# Fitting a helix to a surface of mixed charge on a sugar transporter subunit

How does a small protein cover a surface where greasy side chains lie beside charged ones? It must bury the first kind while finding partners for the second, which are costly to strip of water. That was the problem posed by this site on PTS sugar transporter subunit IIA from a Verrucomicrobiota bacterium.

The target sequence: MINTKTLESLRTAAFVNPLAAGSEIEAIERLLEELKTNPLVANLTELKRTIFERQKVDPPFLPMGVAFPHARTDSVRGIVVVVGISPQPIPFSVGSAKLVLLIGVPKKAVAEYLELTSFLARHLRGEKVLDRLMGTTNIEQFLAAFAP

The starting minibinder, 69 residues long: MSSESEREEARELFILAFFYIQELRDQGRTSALSPFEREFIRLYRSFARGEGTPEEARELLRKVAKAIQ

Structure prediction before any mutation:
Amino acid sequence: MINTKTLESLRTAAFVNPLAAGSEIEAIERLLEELKTNPLVANLTELKRTIFERQKVDPPFLPMGVAFPHARTDSVRGIVVVVGISPQPIPFSVGSAKLVLLIGVPKKAVAEYLELTSFLARHLRGEKVLDRLMGTTNIEQFLAAFAP
Amino acid sequence: MSSESEREEARELFILAFFYIQELRDQGRTSALSPFEREFIRLYRSFARGEGTPEEARELLRKVAKAIQ
Repeated sequence: MINTKTLESLRTAAFVNPLAAGSEIEAIERLLEELKTNPLVANLTELKRTIFERQKVDPPFLPMGVAFPHARTDSVRGIVVVVGISPQPIPFSVGSAKLVLLIGVPKKAVAEYLELTSFLARHLRGEKVLDRLMGTTNIEQFLAAFAP
Repeated sequence: MSSESEREEARELFILAFFYIQELRDQGRTSALSPFEREFIRLYRSFARGEGTPEEARELLRKVAKAIQ
């Protein structure tokens, strides 16, 4: 069972489809633009820096085509999520991404982050989940297709 | 018994193990990661070919979770 706080971070997530980017760097920068006005982001420049530092070393990627650019950083006051979808897969250093989940996580949000990643694992397990997501046009449609 | 239900369970467990591996990296415990990353990649590829089992995924998850402790 997902708690209310974890569901809220997903319900309020920014959503971009199509994520128009030709590279990993462009994709991440485009998604960070959606956070410019997010009140949970205390320092967008630091969030960007820490995400790119993490991407330099074995950037997290599921072979099904899901990238997880993220950072554990107090540049955010709560968990922030940006959802990017590209039906035309974007080249990342470790694979081609159709779904990009950019996540900022406060350093002390350990339990909340574990709940989020458990929720993601539950709902990415379906063989056709990415196919269902490609045509979604907003975060409400995304969540309905992601977690029916 | 449907193998699709078992395959979904295994995929969920592999994705959980993947996130636990990322937790070790986020904690800066990178010197311990290479065996888990190699095992994850090998098992996930085998699973993608229809050969993985939930027990293999549980075993990987157990190992990584213990290492986080």

Every structure and outcome here was computed, and none was checked by experiment. A script chose the mutations, applying each set to the best design so far, the incumbent. The binder faced the target mainly with its first helix, supported by its second. All residues mentioned with numbers of 54 or above belong to the target, and the rest to the binder.

## 1. Phe18Gln/Gln22Gly/Glu23Gly

Phe18Gln/Gln22Gly/Glu23Gly was a far poorer predicted binder than the starting design. On the first helix, Phe18 had nestled among the target's Pro60, Phe61, Leu62 and Phe68, Gln22 had hydrogen-bonded to Arg54, and Glu23 had paired with Arg72. The mutant could not be placed reliably. Losing an aromatic anchor could explain that, but so could adjacent glycines loosening the helix.

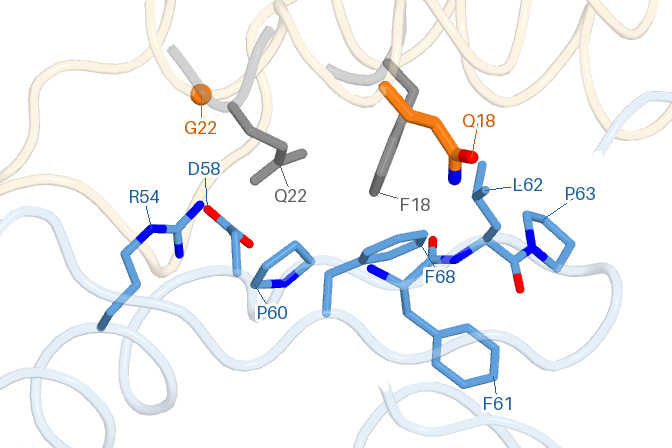
Phe18Gln and Gln22Gly, overlaid on the earlier pose near Arg54, Pro60, Phe61, Leu62 and Phe68, with old side chains gray, new ones orange and target residues blue. Throughout, dashed lines are the polar contacts of just the one model drawn; the discussion ignores those that don't recur across predictions.

## 2. Glu12Asp

Glu12Asp was computed to be strongly unfavorable. Glu12 had rested against the target's Ala121 and formed salt bridges with Arg122 and Arg125; with aspartate, no dependable binding geometry emerged. Since the charge was unchanged, the likely causes were shorter reach and aspartate's weaker taste for helices.

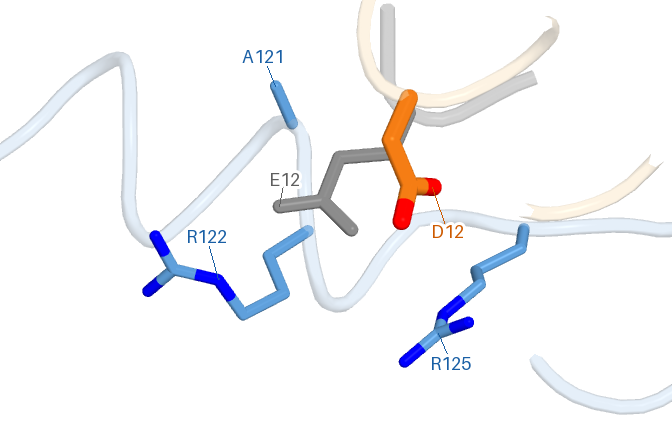
Glu12Asp beside the target's Ala121, Arg122 and Arg125.

## 3. Phe19Val/Arg25Asn/Tyr44Glu

With Phe19Val/Arg25Asn/Tyr44Glu, predicted binding fell sharply. Phe19 had lain against the target's Phe68, Thr117 and Leu120, Arg25 had paired with Asp58, and Tyr44, on the second helix, had covered Pro63. The mutant's position was uncertain. Valine probably could not fill the space of a ring, though any of these mutations might have been responsible.

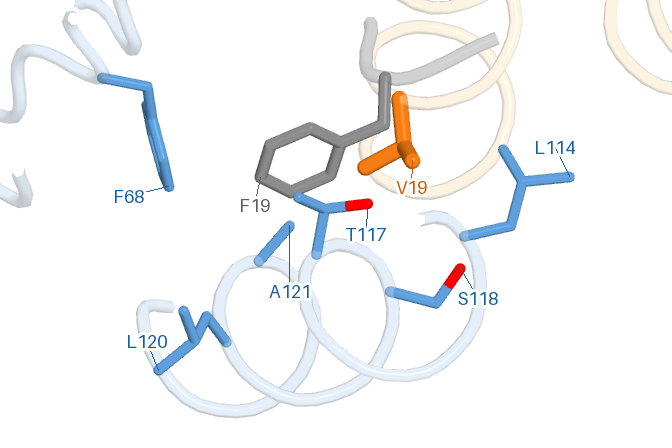
Phe19Val among the target's Phe68, Thr117 and Leu120.

## 4. Arg11Tyr

Arg11Tyr made a poorer predicted binder. Arg11 had hydrogen-bonded to the backbone of the target's Arg125. Tyrosine leaned on Arg125 and Gly126 but lacked that bond, and the binder's Glu8 lost its salt bridge to Arg125. These losses apparently outweighed a new pairing of Asp26 with the target's Arg72.

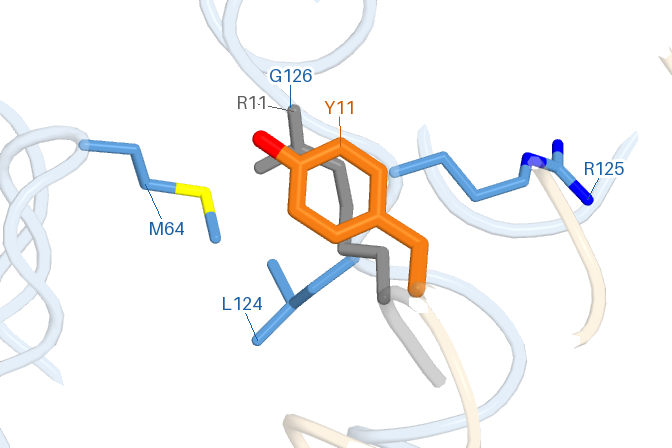
Arg11Tyr near the target's Leu124, Arg125 and Gly126.

## 5. Glu23Asn/Arg25Phe/Asp26Ala

Glu23Asn/Arg25Phe/Asp26Ala proved highly unfavorable in the calculations. Asp26 had formed a salt bridge with the target's Arg54 and a hydrogen bond with His70, while Glu23 and Arg25 had paired with Arg72 and Asp58. No trustworthy arrangement remained, plausibly because this stretch of helix had surrendered all of those charges at once.

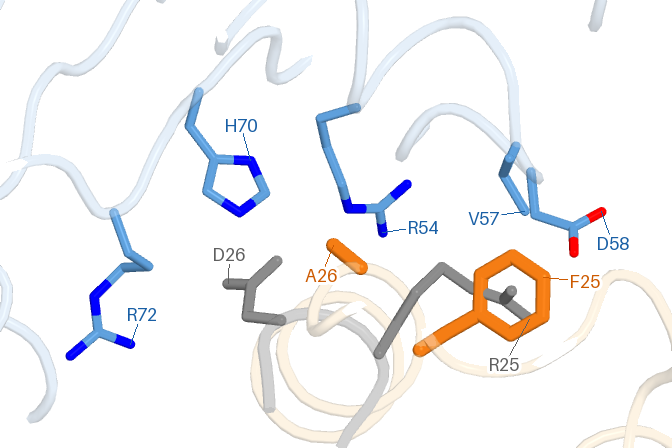
Arg25Phe and Asp26Ala, overlaid on the earlier pose near the target's Arg54, Asp58, His70 and Arg72.

## 6. Arg25Ile

On its own, Arg25Ile was computed to be unfavorable. Arginine had sat uncomfortably near the target's Arg54, but had also touched Val57 and paired with Asp58. Isoleucine met Arg54 and Asp58 and missed Val57, while the binder's Arg45 took over the salt bridge. Leu16 also slipped off the target's Ser118. A side chain branched so close to the backbone may have been the wrong shape here.

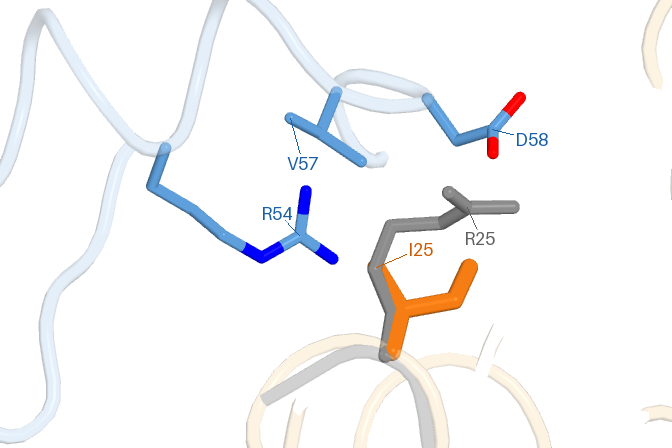
Arg25Ile facing the target's Arg54, Val57 and Asp58.

## 7. Leu16Ile/Glu23Ala/Tyr44Asp

A much poorer predicted binder came from Leu16Ile/Glu23Ala/Tyr44Asp. Ile16 kept the target's Ala121 but lost Ser118, Ala23 could not pair with Arg72, and Asp44 only grazed Pro63. Glu8 let go of Arg125 as well. The damage may have been cumulative, and the starting design remained the incumbent.

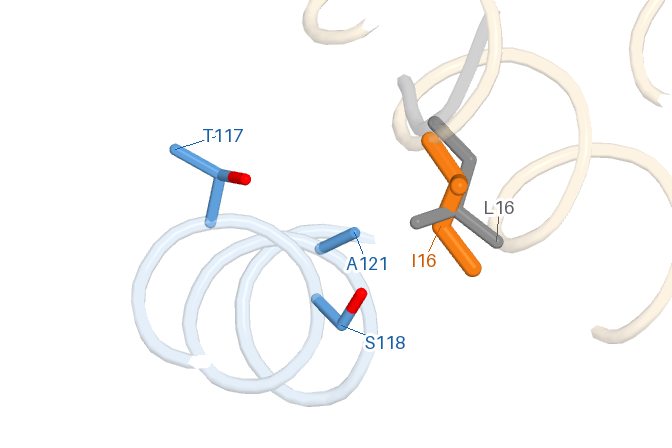
Leu16Ile beside the target's Thr117, Ser118 and Ala121.

## 8. Glu37Lys

Glu37Lys gave a better predicted binder and became the incumbent. On the second helix, Glu37 had held a negative charge close to the target's Asp58. Lysine lay against that aspartate and formed a salt bridge, and Asp26 picked up a pairing with Arg72. Turning repulsion into attraction was the simplest explanation.

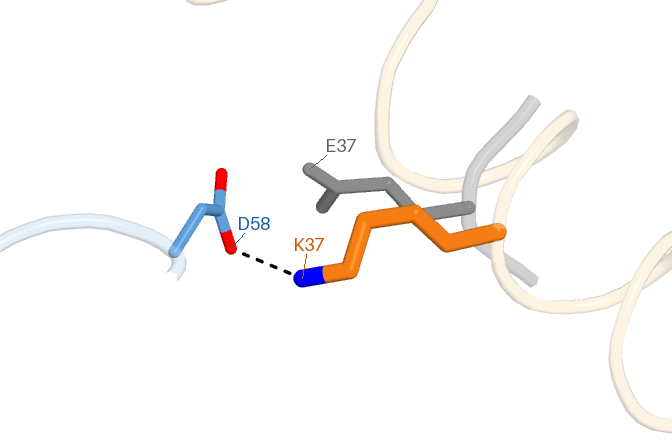
Glu37Lys opposite the target's Asp58.

## 9. Gln22His/Arg25Leu/Phe40Trp

Gln22His/Arg25Leu/Phe40Trp was computed to be favorable and was carried forward. His22 preserved glutamine's hydrogen bond to the target's Arg54 and its contact with Pro60, and added Asp58. Leu25 gave up a salt bridge but, unlike isoleucine, still reached Val57; with Lys37 now serving Asp58, the charge may have been dispensable. On the second helix, Trp40 settled against Leu62 and Pro63, which phenylalanine had merely brushed. The gain could not be assigned to any one mutation.

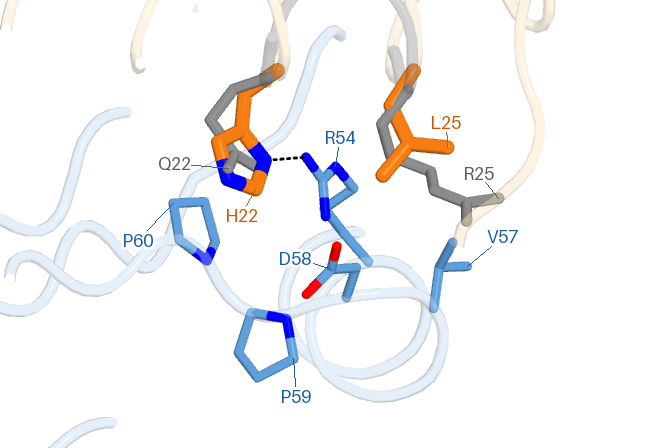
Arg25Leu and Gln22His along the target's Arg54, Val57, Asp58 and Pro60.

## 10. Glu12Lys/Ile15Val/Phe18Trp

For Glu12Lys/Ile15Val/Phe18Trp, the prediction was a far poorer binder. Lys12 brought positive charge against the target's Arg122 and forfeited the salt bridge to Arg125. Val15 kept Leu62 and Ala121 but fell short of Leu124. Trp18 retained phenylalanine's neighbors and added a hydrogen bond to the Phe61 backbone. Given the result with Glu12Asp, position 12 was the leading suspect, though it was not isolated here.

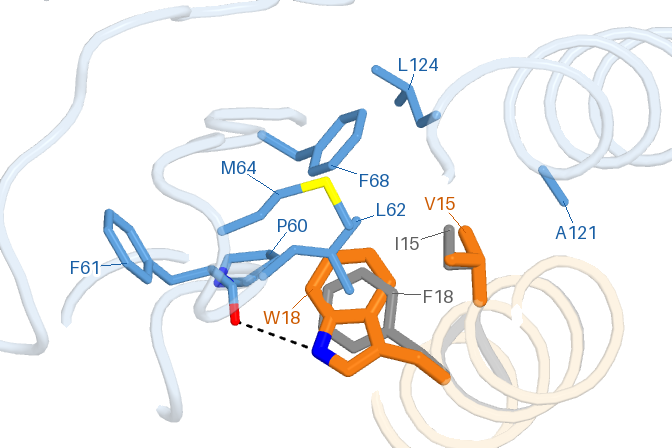
Phe18Trp and Ile15Val among the target's Pro60, Phe61, Leu62, Phe68, Ala121 and Leu124.

## 11. Arg11His/Gln27Arg/Leu33Ser

Arg11His/Gln27Arg/Leu33Ser yielded a better predicted binder, which replaced the incumbent. Histidine kept the hydrogen bond to the target's Arg125 backbone that tyrosine had lost, and the binder's Arg7 gained a salt bridge to Glu127. Arg27, at a position previously clear of the target, just skimmed Val110, while position 33 stayed out of contact. The new salt bridge may have helped, but which mutation brought it about was unresolved.

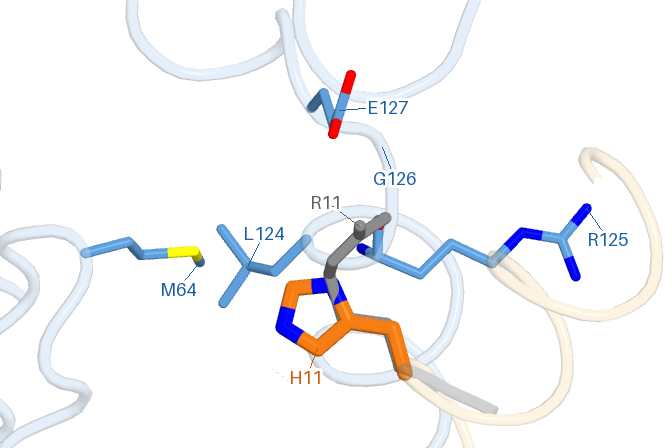
Arg11His near the target's Arg125, Gly126 and Glu127.

## 12. Glu8Ala/Leu43Gln/Arg45Ala

Glu8Ala/Leu43Gln/Arg45Ala was computed to be roughly neutral and was not adopted. Ala8 still touched the target's Arg125, without glutamate's salt bridge. Positions 43 and 45 made no lasting contact before or after. The Glu8 bridge therefore looked expendable, perhaps because Glu12 served the same arginine, and its loss was unlikely to explain designs 4 and 7 alone.

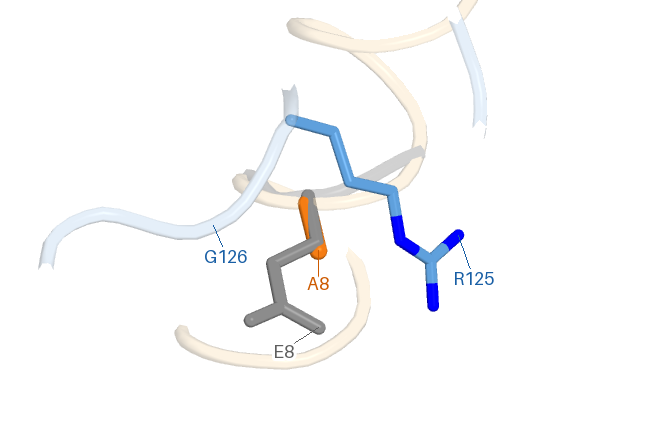
Glu8Ala beside the target's Arg125 and Gly126.

## 13. His11Arg/Leu16Gln/Glu51Gly

The calculations found His11Arg/Leu16Gln/Glu51Gly unfavorable. Arg11 engaged the target's Arg125 just as histidine had, and position 51, in a binder loop, stayed clear of the interface. Gln16 lost leucine's contact with Ser118 and scarcely reached Ala121, while Leu25 drew away from Arg54 and Val57. Looser packing was a plausible cause, though not traceable to one mutation.

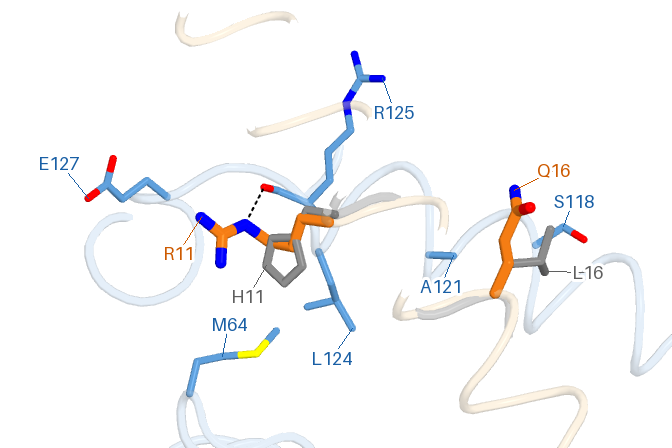
His11Arg and Leu16Gln near the target's Ser118, Ala121, Arg125 and Glu127.

## 14. Leu25Glu/Asp26Glu/Tyr44Arg

Leu25Glu/Asp26Glu/Tyr44Arg was a drastically poorer predicted binder. Glu25 kept only a faint contact with the target's Arg54. Glu26 touched Arg72 but lost aspartate's salt bridges and its hydrogen bond to His70. Arg44 left Pro63 for Asp58 and Val94. The whole binder shifted, breaking the polar links of Arg7, Glu8 and His11. As at position 12, keeping the charge did not guarantee keeping the interactions.

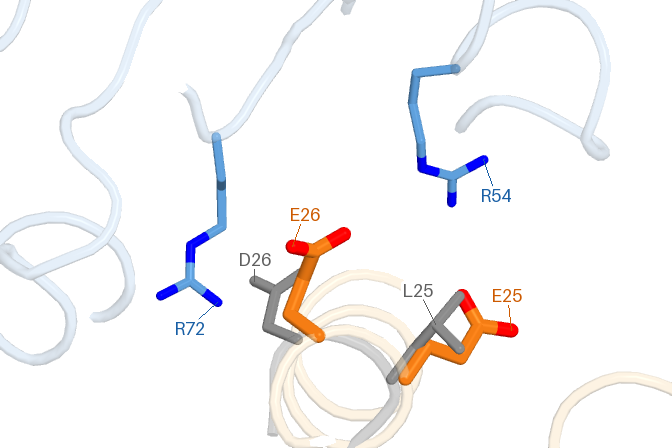
Asp26Glu and Leu25Glu near the target's Arg54 and Arg72, with the old binder overlaid on the new pose.

## 15. Glu8Gln/Phe19Asn/Leu25Gln

A large unfavorable change was computed for Glu8Gln/Phe19Asn/Leu25Gln. Every new amide found hydrogen bonds on the target: Gln8 with Arg125, Asn19 with Thr117 and Ser118, and Gln25 with Arg54 and Asp58. But the mutated positions lost their nonpolar contacts with Phe68, Leu120 and Val57, and Arg7 and His11 lost their polar links. Hydrogen bonds that water could equally supply were probably poor payment for buried hydrophobic surface.

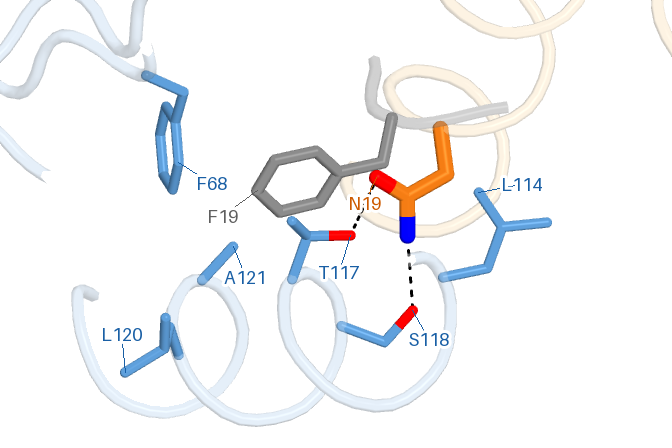
Phe19Asn among the target's Phe68, Thr117, Ser118 and Leu120.

## 16. Leu16Ile/Tyr20Arg/Asp26Phe

Leu16Ile/Tyr20Arg/Asp26Phe was a poorer predicted binder than the incumbent. Ile16 traded the target's Ser118 for Ala121, while Arg20 kept tyrosine's contact with Leu114 and hydrogen-bonded to Thr117. Phe26 lay against Arg54, Val57 and Pro60, abandoning aspartate's polar network. The binder's Glu23 stepped in at Arg54 and His70, which may have cushioned the loss, but His22 and Leu25 both parted from Arg54.

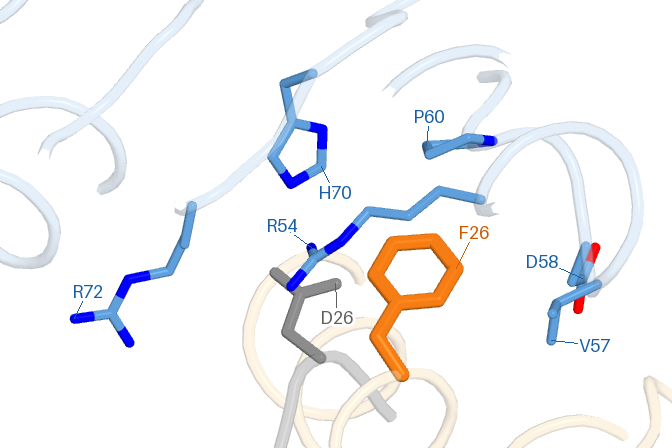
Asp26Phe among the target's Arg54, Val57, Pro60, His70 and Arg72.

## What this target asks of a binder

The best overall was design 11, which carried Arg11His/Gln22His/Arg25Leu/Gln27Arg/Leu33Ser/Glu37Lys/Phe40Trp. It was a far better predicted binder than the starting design, with a confidently modelled interface.

Its sequence: MSSESEREEAHELFILAFFYIHELLDRGRTSASSPFKREWIRLYRSFARGEGTPEEARELLRKVAKAIQ

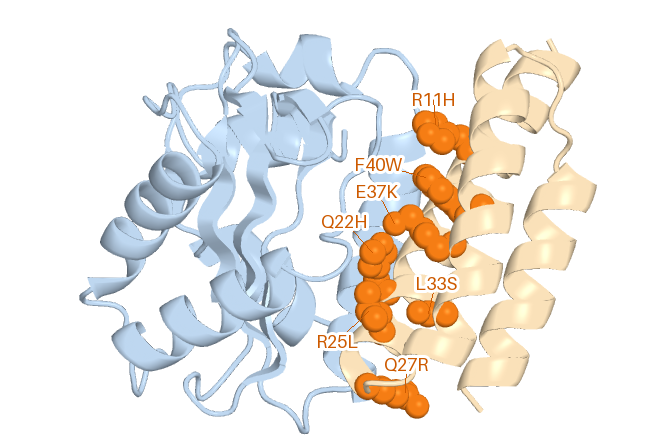
The final complex, with the target pale blue, the binder pale orange and side chains that differ from the start as orange spheres.

The predictions favored a nonpolar center, with the binder's Ile15, Phe18 and Phe19 covering the target's Pro60 to Leu62, Phe68, Leu120 and Leu124. Leu16 and Tyr20 flanked it, and Trp40 and Tyr44 added aromatic cover around Pro63. These positions were changed only alongside others, so their individual importance remained an inference.

Around that center, the predictions favored matched charges of suitable length: glutamate at binder position 12 for the target's Arg122 and Arg125, Glu23 and Asp26 for the patch of Arg54, His70 and Arg72, and lysine at 37 for Asp58. Single mutations gave the clearest support at 12 and 37. Positions 11 and 22 suited hydrogen-bonding side chains such as histidine, and 25 suited leucine once Lys37 was present. The charge at position 8 appeared optional.

The predictions argued against shortening Glu12 or reversing its charge, leaving an acid beside the target's Asp58, and placing tyrosine at 11 or isoleucine at 25. With less certainty about the individual causes, they also argued against replacing Asp26, or trading the central aromatic rings for small or polar side chains.